# A nanobody against a cupin domain

A phenylalanine following a run of three prolines marks this site on a cupin domain-containing protein from the TACK group of archaea. All structures and binding effects described here are computed rather than measured.

Target sequence: MVVIDVLKIPGVKVPPPFARELKVVLDPKVGNYDKATILLSYIEPKSSTGLHKHGSDEIMYVVKGKGEAIEVREDVRKVEGVYEGCVIYASSGVEHEIKNLGDDKLILFCVYVPGLKASGYLEEAIRIAKKYFDNV

Starting nanobody: QVQLQESGGGLVQAGGSLRLSCAASGNPDELAVMGWYRQAPGKEREFVAAIESRGSTYYADSVKGRFTISRDNAKNTVYLQMNSLKPEDTAVYYCASINSNYWGQGTQVTVSS

Folding the sequences together gives this model.
């Protein structure tokens, strides 16, 4: 059994315009868990993830805050309000965005199946998390 | 991997215009959001403008109404049209793939009084 205190994990800060912090908890390269990437995203007020897509299914639980989940399929845009306790499913390859509409951080618990092919800020977050867990 | 190359910097008088270009190559998903940052001597790098592949744009307050970002997805090129330039706009301008943390080498823009 492994218990992980996310408050102690170092994160990576993504700069504006999509200001947020990413903390990797589990990944094929972190914690010897090869089935998924699991992270927390702390989205700043008035910020978002930006519209993006990836090759993994993504399941997000809203830990705290409120916002909008946006999906784009074949140029059709769907928008749904999300708040604490909502679960958001974004299927592989679908463009999606999560916006923070609140005055506090929007906190998402995110699961990617399979684990992400990391690049950019996520790759850095995985590297930092691995370094942290290797030294505790 | 992503490669970014800026061009179009130079010296211009206040009130003048310049157009910066950024030629990009790499995985299209990593080029989904492209933009410009700038860094003046002795200051931290700051956000200028960004554009998504679908055309949504974002601007820093200090450049709204004066700068226009655009992109040509067929050429993988992003442009920054800078009008009504001020001495305060003097900086090294960097192209970036924003969510993917890739940066160009920078191009100098100098605005003289």
């Amino acid at each position: 059994m492994v218990v992980i205190d996310v408050l102690k994990i170092p994160g990576v800060k993504v700069p504006p315009p999509f200001a947020r912090e990413l903390k990797v908890v589990l990944d094929p390269k972190v914690g010897n868990y090869d089935k998924a990437t699991i992270l927390l995203s702390y989205i700043e007020p008035k910020s978002s993830t930006g519209l993006h897509k990836h090759g993994s299914d993504e399941i997000m639980y809203v830990v705290k805050g409120k916002g909008e989940a946006i999906e784009v399929r074949e140029d059709v845009r769907k928008v749904e309000g999300v708040y604490e306790g909502c679960v958001i499913y974004a299927s592989s390859g679908v463009e999606h965005e999560i916006k923070n509409l609140g005055d506090d951080k929007l906190i998402l618990f995110c699961v990617y199946v399979p684990g992400l092919k990391a690049s950019g800020y996520l790759e850095e977050a995985i590297r930092i998390a691995k370094k942290y867990f290797d030294n505790v | 991997q992503v490669q970014l190359q800026e061009s179009g910097g130079g010296l211009v008088q206040a009130g003048g215009s310049l157009r910066l270009s950024c030629a990009a190559s790499g995985n299209p998903d990593e080029l989904a959001v492209m933009g410009w940052y700038r860094q003046a001597p002795g200051k931290e790098r700051e956000f200028v403008a960004a554009i998504e592949s679908r055309g949504s744009t974002y601007y820093a307050d200090s450049v709204k109404g004066r700068f226009t970002i655009s992109r040509d997805n067929a050429k993988n090129t992003v442009y920054l049209q800078m009008n009504s330039l001020k001495p305060e706009d003097t900086a090294v301008y960097y192209c970036a793939s924003i969510n993917s943390n890739y940066w160009g080498q920078g191009t100098q823009v100098t605005v003289s009084s």

Numbering is sequential along each chain, not by an antibody scheme. Every edit is to the binder, and each variant is compared with the template, the best design so far.

## CDR1 and CDR2 against the target

Would you expect arginine 54 to alanine to loosen the binder's hold? Yes, the predicted hold loosens. In CDR2, Arg54 lies against the target's Leu51 and Val72 and forms salt bridges with Asp75 and Glu95. Alanine only grazes Leu51, probably lacking both the reach and the charge this acidic patch suits.

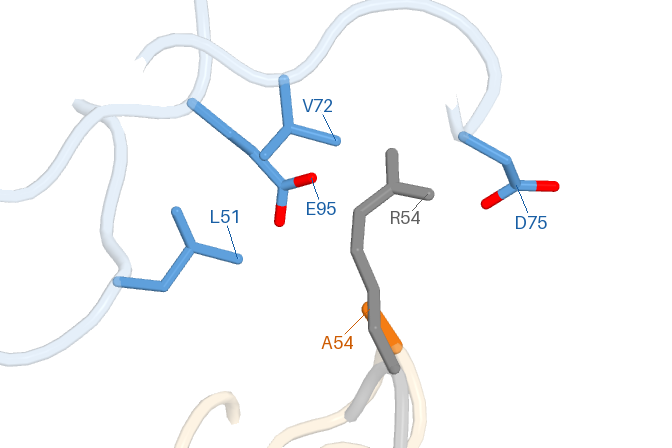
Arginine 54 to alanine near Leu51, Val72, Asp75 and Glu95, with the old side chain gray, the new one orange and target residues blue. Only one of the repeated predictions is pictured each time, with dashes for its possible hydrogen bonds; the text follows the consensus of the predictions, so the two can differ.

Would alanine 50 to leucine make binding worse or better? Worse, by prediction. CDR2's Ala50 just brushes the target's Pro17, and with leucine no reliable pose emerges. There may be too little room.

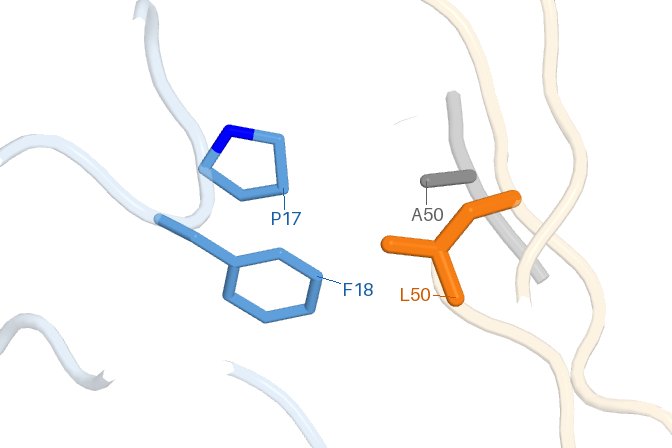
Alanine 50 to leucine near the target's Pro17 and Phe18.

Does aspartate 29 to tryptophan hurt or help? It hurts predicted binding. CDR1's Asp29 rests against the target's Lys53, whereas tryptophan finds no lasting contact, and the binder's Glu30 loses its hydrogen bond to Ser119. A small acid plausibly suits the lysine better.

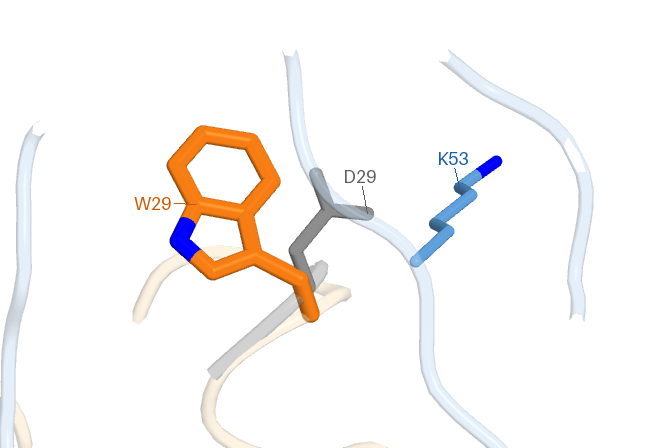
Aspartate 29 to tryptophan near the target's Lys53.

What would you expect from alanine 50 to leucine with arginine 54 to leucine? Expect weaker binding. The pose becomes uncertain, and leucine cannot replace Arg54's salt bridges. Since Leu50 is unfavorable alone, the effect of Leu54 remains unknown.

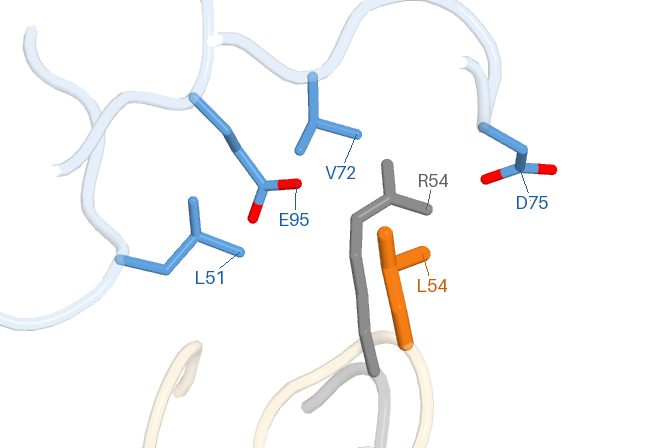
Arginine 54 to leucine near the target's Leu51, Val72, Asp75 and Glu95.

Would tyrosine 58 to threonine loosen the hold? Yes, in the model. CDR2's Tyr58 covers the target's Pro17 and Phe18, while threonine only skims Pro17. It seems too short to bury these nonpolar rings.

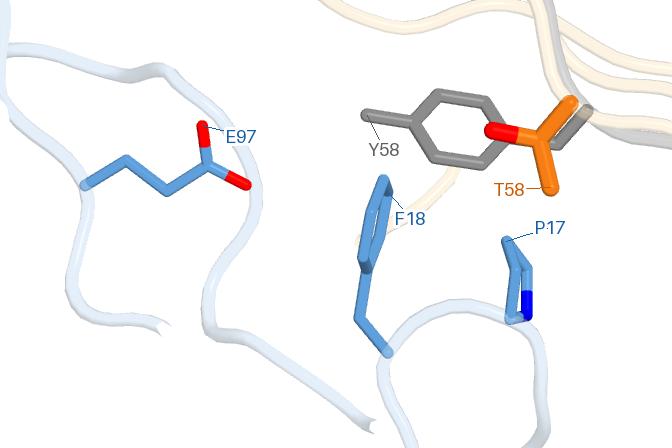
Tyrosine 58 to threonine near the target's Pro17, Phe18 and Glu97.

Hypothetically, would glutamate 30 to threonine with glutamate 52 to isoleucine make binding worse or better? Far worse, by prediction. In the template, Glu30 hydrogen-bonds to the target's Ser119, and CDR2's Glu52 sits near the like-charged Glu97. Removing that repulsion sounds useful, but the variant has no dependable pose, and neither edit can be blamed individually.

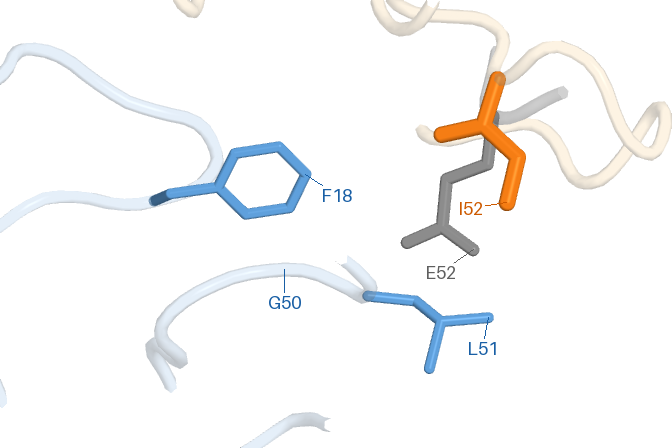
Glutamate 52 to isoleucine near the target's Phe18, Gly50 and Leu51.

## The helix, the proline loop and Glu97

Does asparagine 101 to tyrosine hurt or help? It hurts computed binding. CDR3's Asn101 lies against the target's helical Gly120 and Tyr121, hydrogen-bonding to the latter. Tyrosine keeps the packing without the bond, and its bulk may fit poorly here.

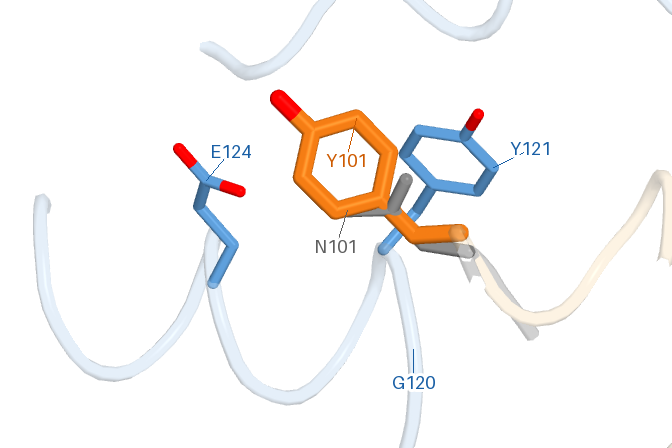
Asparagine 101 to tyrosine near the target's Gly120, Tyr121 and Glu124.

What would you expect from tyrosine 58 to methionine? Expect roughly unchanged binding. Methionine also covers the target's Pro17 and Phe18, suggesting that nonpolar reach matters more than an aromatic ring. The template keeps tyrosine.

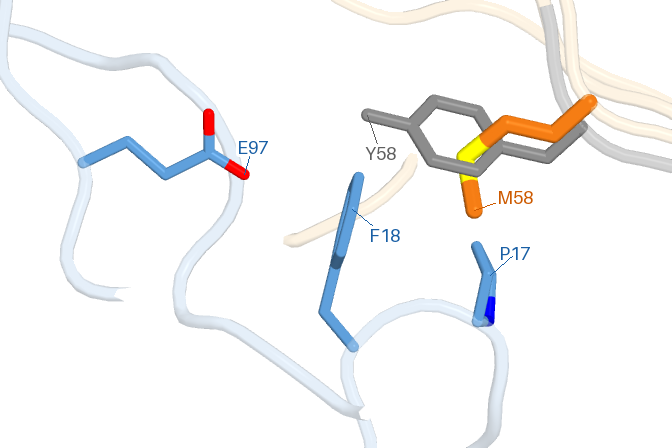
Tyrosine 58 to methionine near the target's Pro17, Phe18 and Glu97.

Would serine 56 to arginine with serine 100 to asparagine loosen the hold? No, the predicted hold tightens, and both edits enter the template. CDR2's Ser56 has no steady partner, whereas arginine forms a salt bridge with the target's Glu97, despite nearby positive Arg77 and Lys99. In CDR3, Asn100 brushes Gly120 and Tyr121 as serine does, and also Ser119. The binder's Asn99 now meets Phe18. The salt bridge is an attractive explanation, but neither edit is tested alone.

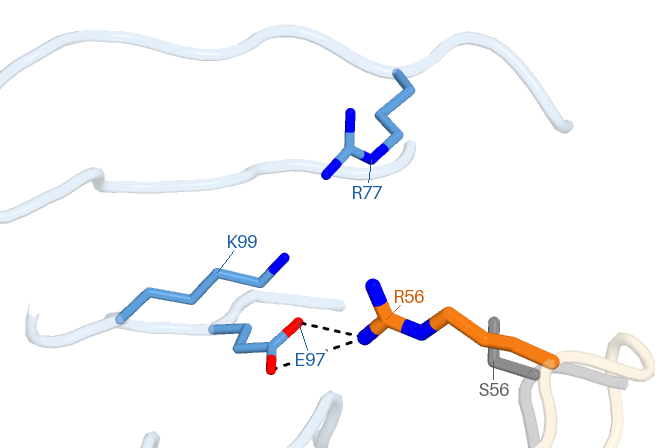
Serine 56 to arginine near the target's Arg77, Glu97 and Lys99.

Would tyrosine 58 to arginine make binding worse or better? Worse, according to the model. Arginine keeps tyrosine's contact with the target's Phe18 and adds a salt bridge to Glu97, so contacts alone do not explain the decline. Perhaps a charge is unwelcome beside the rings, especially with the binder's Arg56 already engaging Glu97.

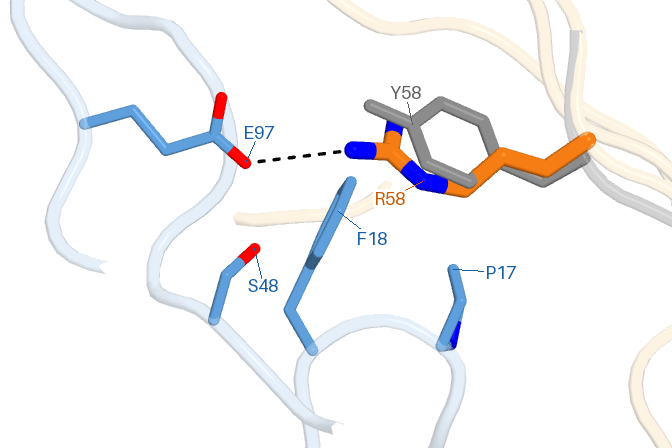
Tyrosine 58 to arginine near the target's Pro17, Phe18, Ser48 and Glu97.

## CDR1 and CDR3 at the loops and helix

Does glutamate 30 to aspartate hurt or help? Neither, by prediction, and the template keeps glutamate. The shorter acid only grazes the target's Ser119 instead of hydrogen-bonding to it, and the binder's Asn101 loses its bond to Tyr121. Both bonds appear dispensable.

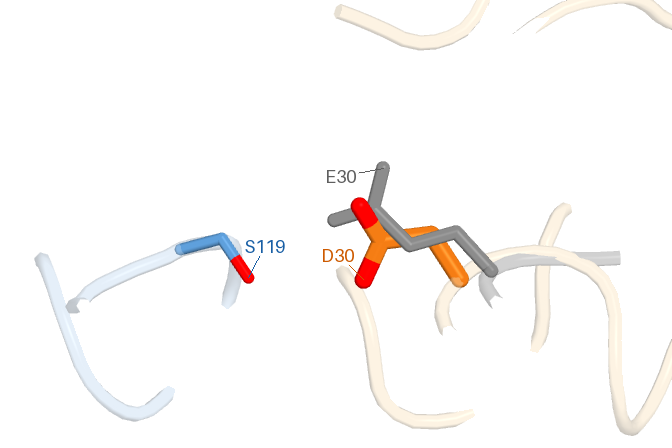
Glutamate 30 to aspartate near the target's Ser119.

What would you expect from valine 33 to asparagine? Expect stronger binding, and the edit joins the template. Like valine, this CDR1 asparagine sits against the target's Phe18, but its amide also hydrogen-bonds to the backbone of Leu51, which probably explains the gain. The binder's Ala50 settles against Pro17 and Arg54 against Leu51, while Asn99 leaves Phe18.

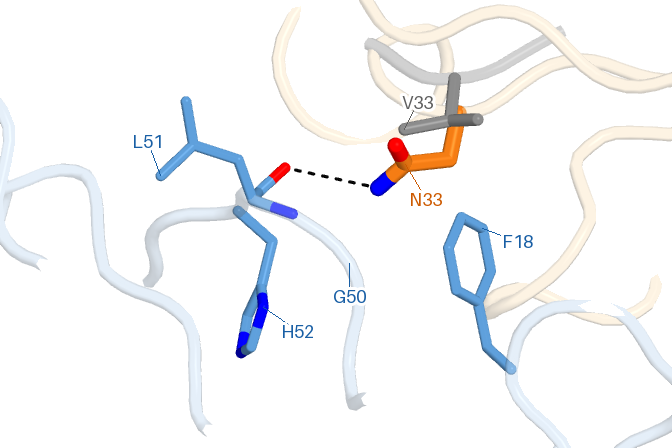
Valine 33 to asparagine near the target's Phe18, Gly50, Leu51 and His52.

Would asparagine 101 to glycine loosen the hold? No, the modelled hold tightens, and glycine is carried forward. It gives up asparagine's packing and hydrogen bond, only brushing the target's Gly120 and Tyr121. However, the binder's Asn100 gains a backbone-to-backbone hydrogen bond with Tyr121, Tyr102 meets Ser119, and Arg54 presses against Glu95, though Ile98 leaves Pro17. Glycine's smallness and flexibility may let CDR3 settle against the helix.

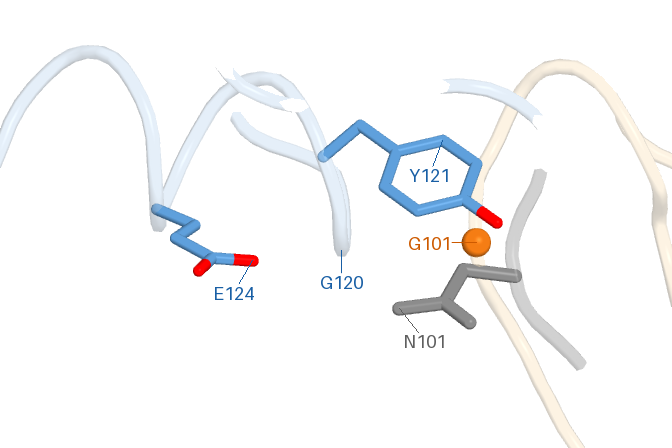
Asparagine 101 to glycine near the target's Gly120, Tyr121 and Glu124.

Hypothetically, would arginine 56 to tyrosine with glycine 101 to arginine make binding worse or better? Far worse, by prediction. Tyr56 loses the salt bridge to the target's Glu97 and finds no steady partner. Arg101 lies against Gly120 and Tyr121 and pairs with Glu124, but approaches the positive Arg127. The binder's Asn100 trades its backbone bond with Tyr121 for a bond to Ser119, Tyr102 leaves Ser119, and Arg54 gains Val72. Either edit could drive the decline.

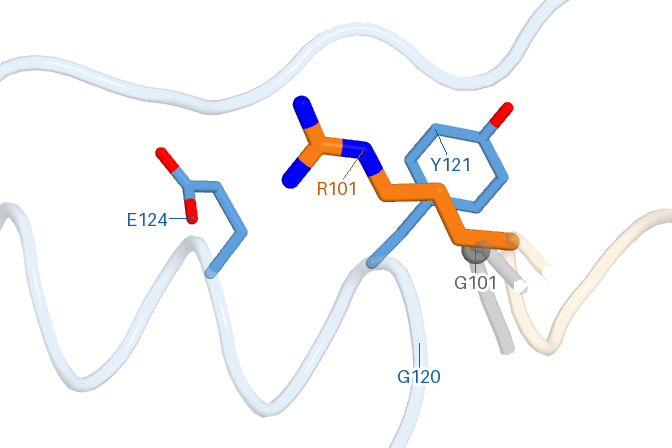
Glycine 101 to arginine near the target's Gly120, Tyr121 and Glu124.

Does aspartate 29 to tryptophan with glutamate 52 to lysine hurt or help? It greatly hurts predicted binding. Trp29 removes the acid beside the target's Lys53, and although Lys52 might be expected to complement Glu97, no trustworthy pose results. Trp29 is already unfavorable alone in an earlier template, so lysine's share is unclear.

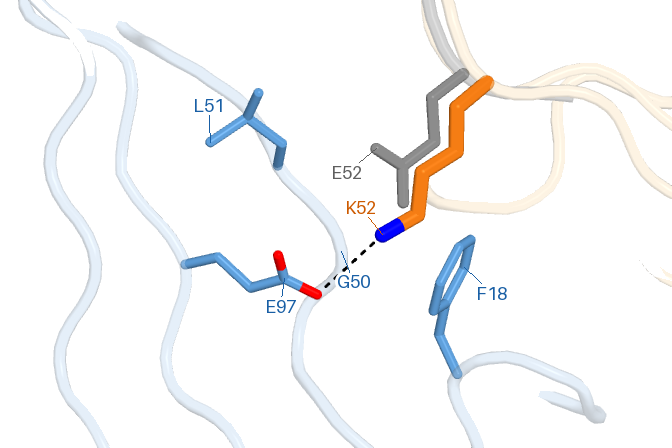
Glutamate 52 to lysine near the target's Phe18, Gly50, Leu51 and Glu97.

What would you expect from asparagine 99 to glutamine with glycine 101 to isoleucine? Expect much weaker binding. Gln99 keeps asparagine's hydrogen bond to the backbone of the target's Thr49 but loses the one to Arg20. Ile101 lies against Gly120 and Tyr121, and the binder's Asn100 again swaps its Tyr121 backbone bond for Ser119. New contacts from the binder's Glu52 to the Leu51 backbone and from Ile98 to Pro17 do not compensate. Crowding at the helix is plausible, but the edits cannot be separated.

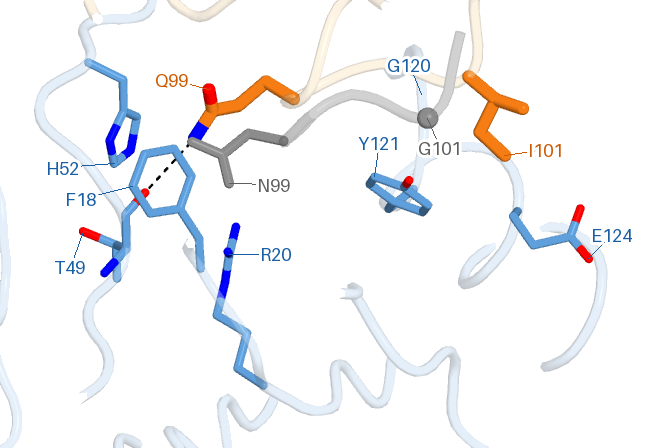
Asparagine 99 to glutamine and glycine 101 to isoleucine near the target's Phe18, Arg20, Thr49, Gly120 and Tyr121.

## The whole interface

The best design combines valine 33 to asparagine, serine 56 to arginine, serine 100 to asparagine and asparagine 101 to glycine. It is predicted to bind far better than the starting nanobody, with a confidently modelled interface.

Final sequence: QVQLQESGGGLVQAGGSLRLSCAASGNPDELANMGWYRQAPGKEREFVAAIESRGRTYYADSVKGRFTISRDNAKNTVYLQMNSLKPEDTAVYYCASINNGYWGQGTQVTVSS

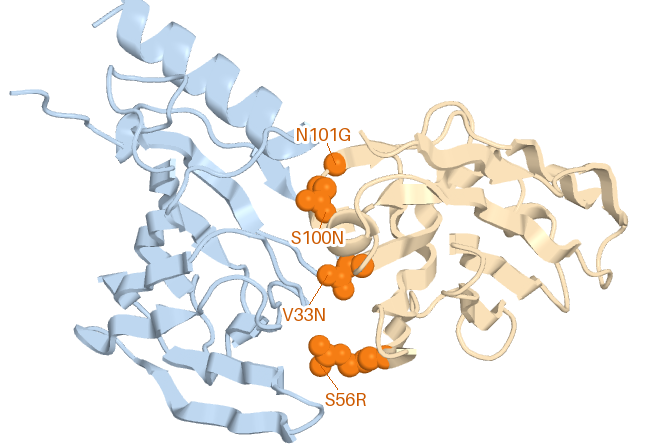
The final complex, with the target pale blue, the binder pale orange and side chains that differ from the start as orange spheres.

The predictions favor nonpolar cover for the target's Pro15 through Phe18, supplied by the binder's framework Tyr37 and Phe47, Ile98, a small Ala50, and tyrosine or methionine at 58. Around that core, they favor Arg54 for the target's Asp75 and Glu95, Asp29 beside Lys53, and Asn33 bonding to the Leu51 backbone. Less certainly, they support Arg56 for Glu97 and Asn99 for Arg20 and Thr49. At the helix, they favor glycine at 101, with Asn100 bonding backbone to backbone with the target's Gly120 and Tyr121.

They disfavor bulk at binder positions 29, 50 and 101, a short or charged side chain at 58, and stripping the arginine from 54. Replacing the binder's Glu52 also calls for caution despite its like-charged neighbor: both variants that do so fare far worse, though each carries a second edit.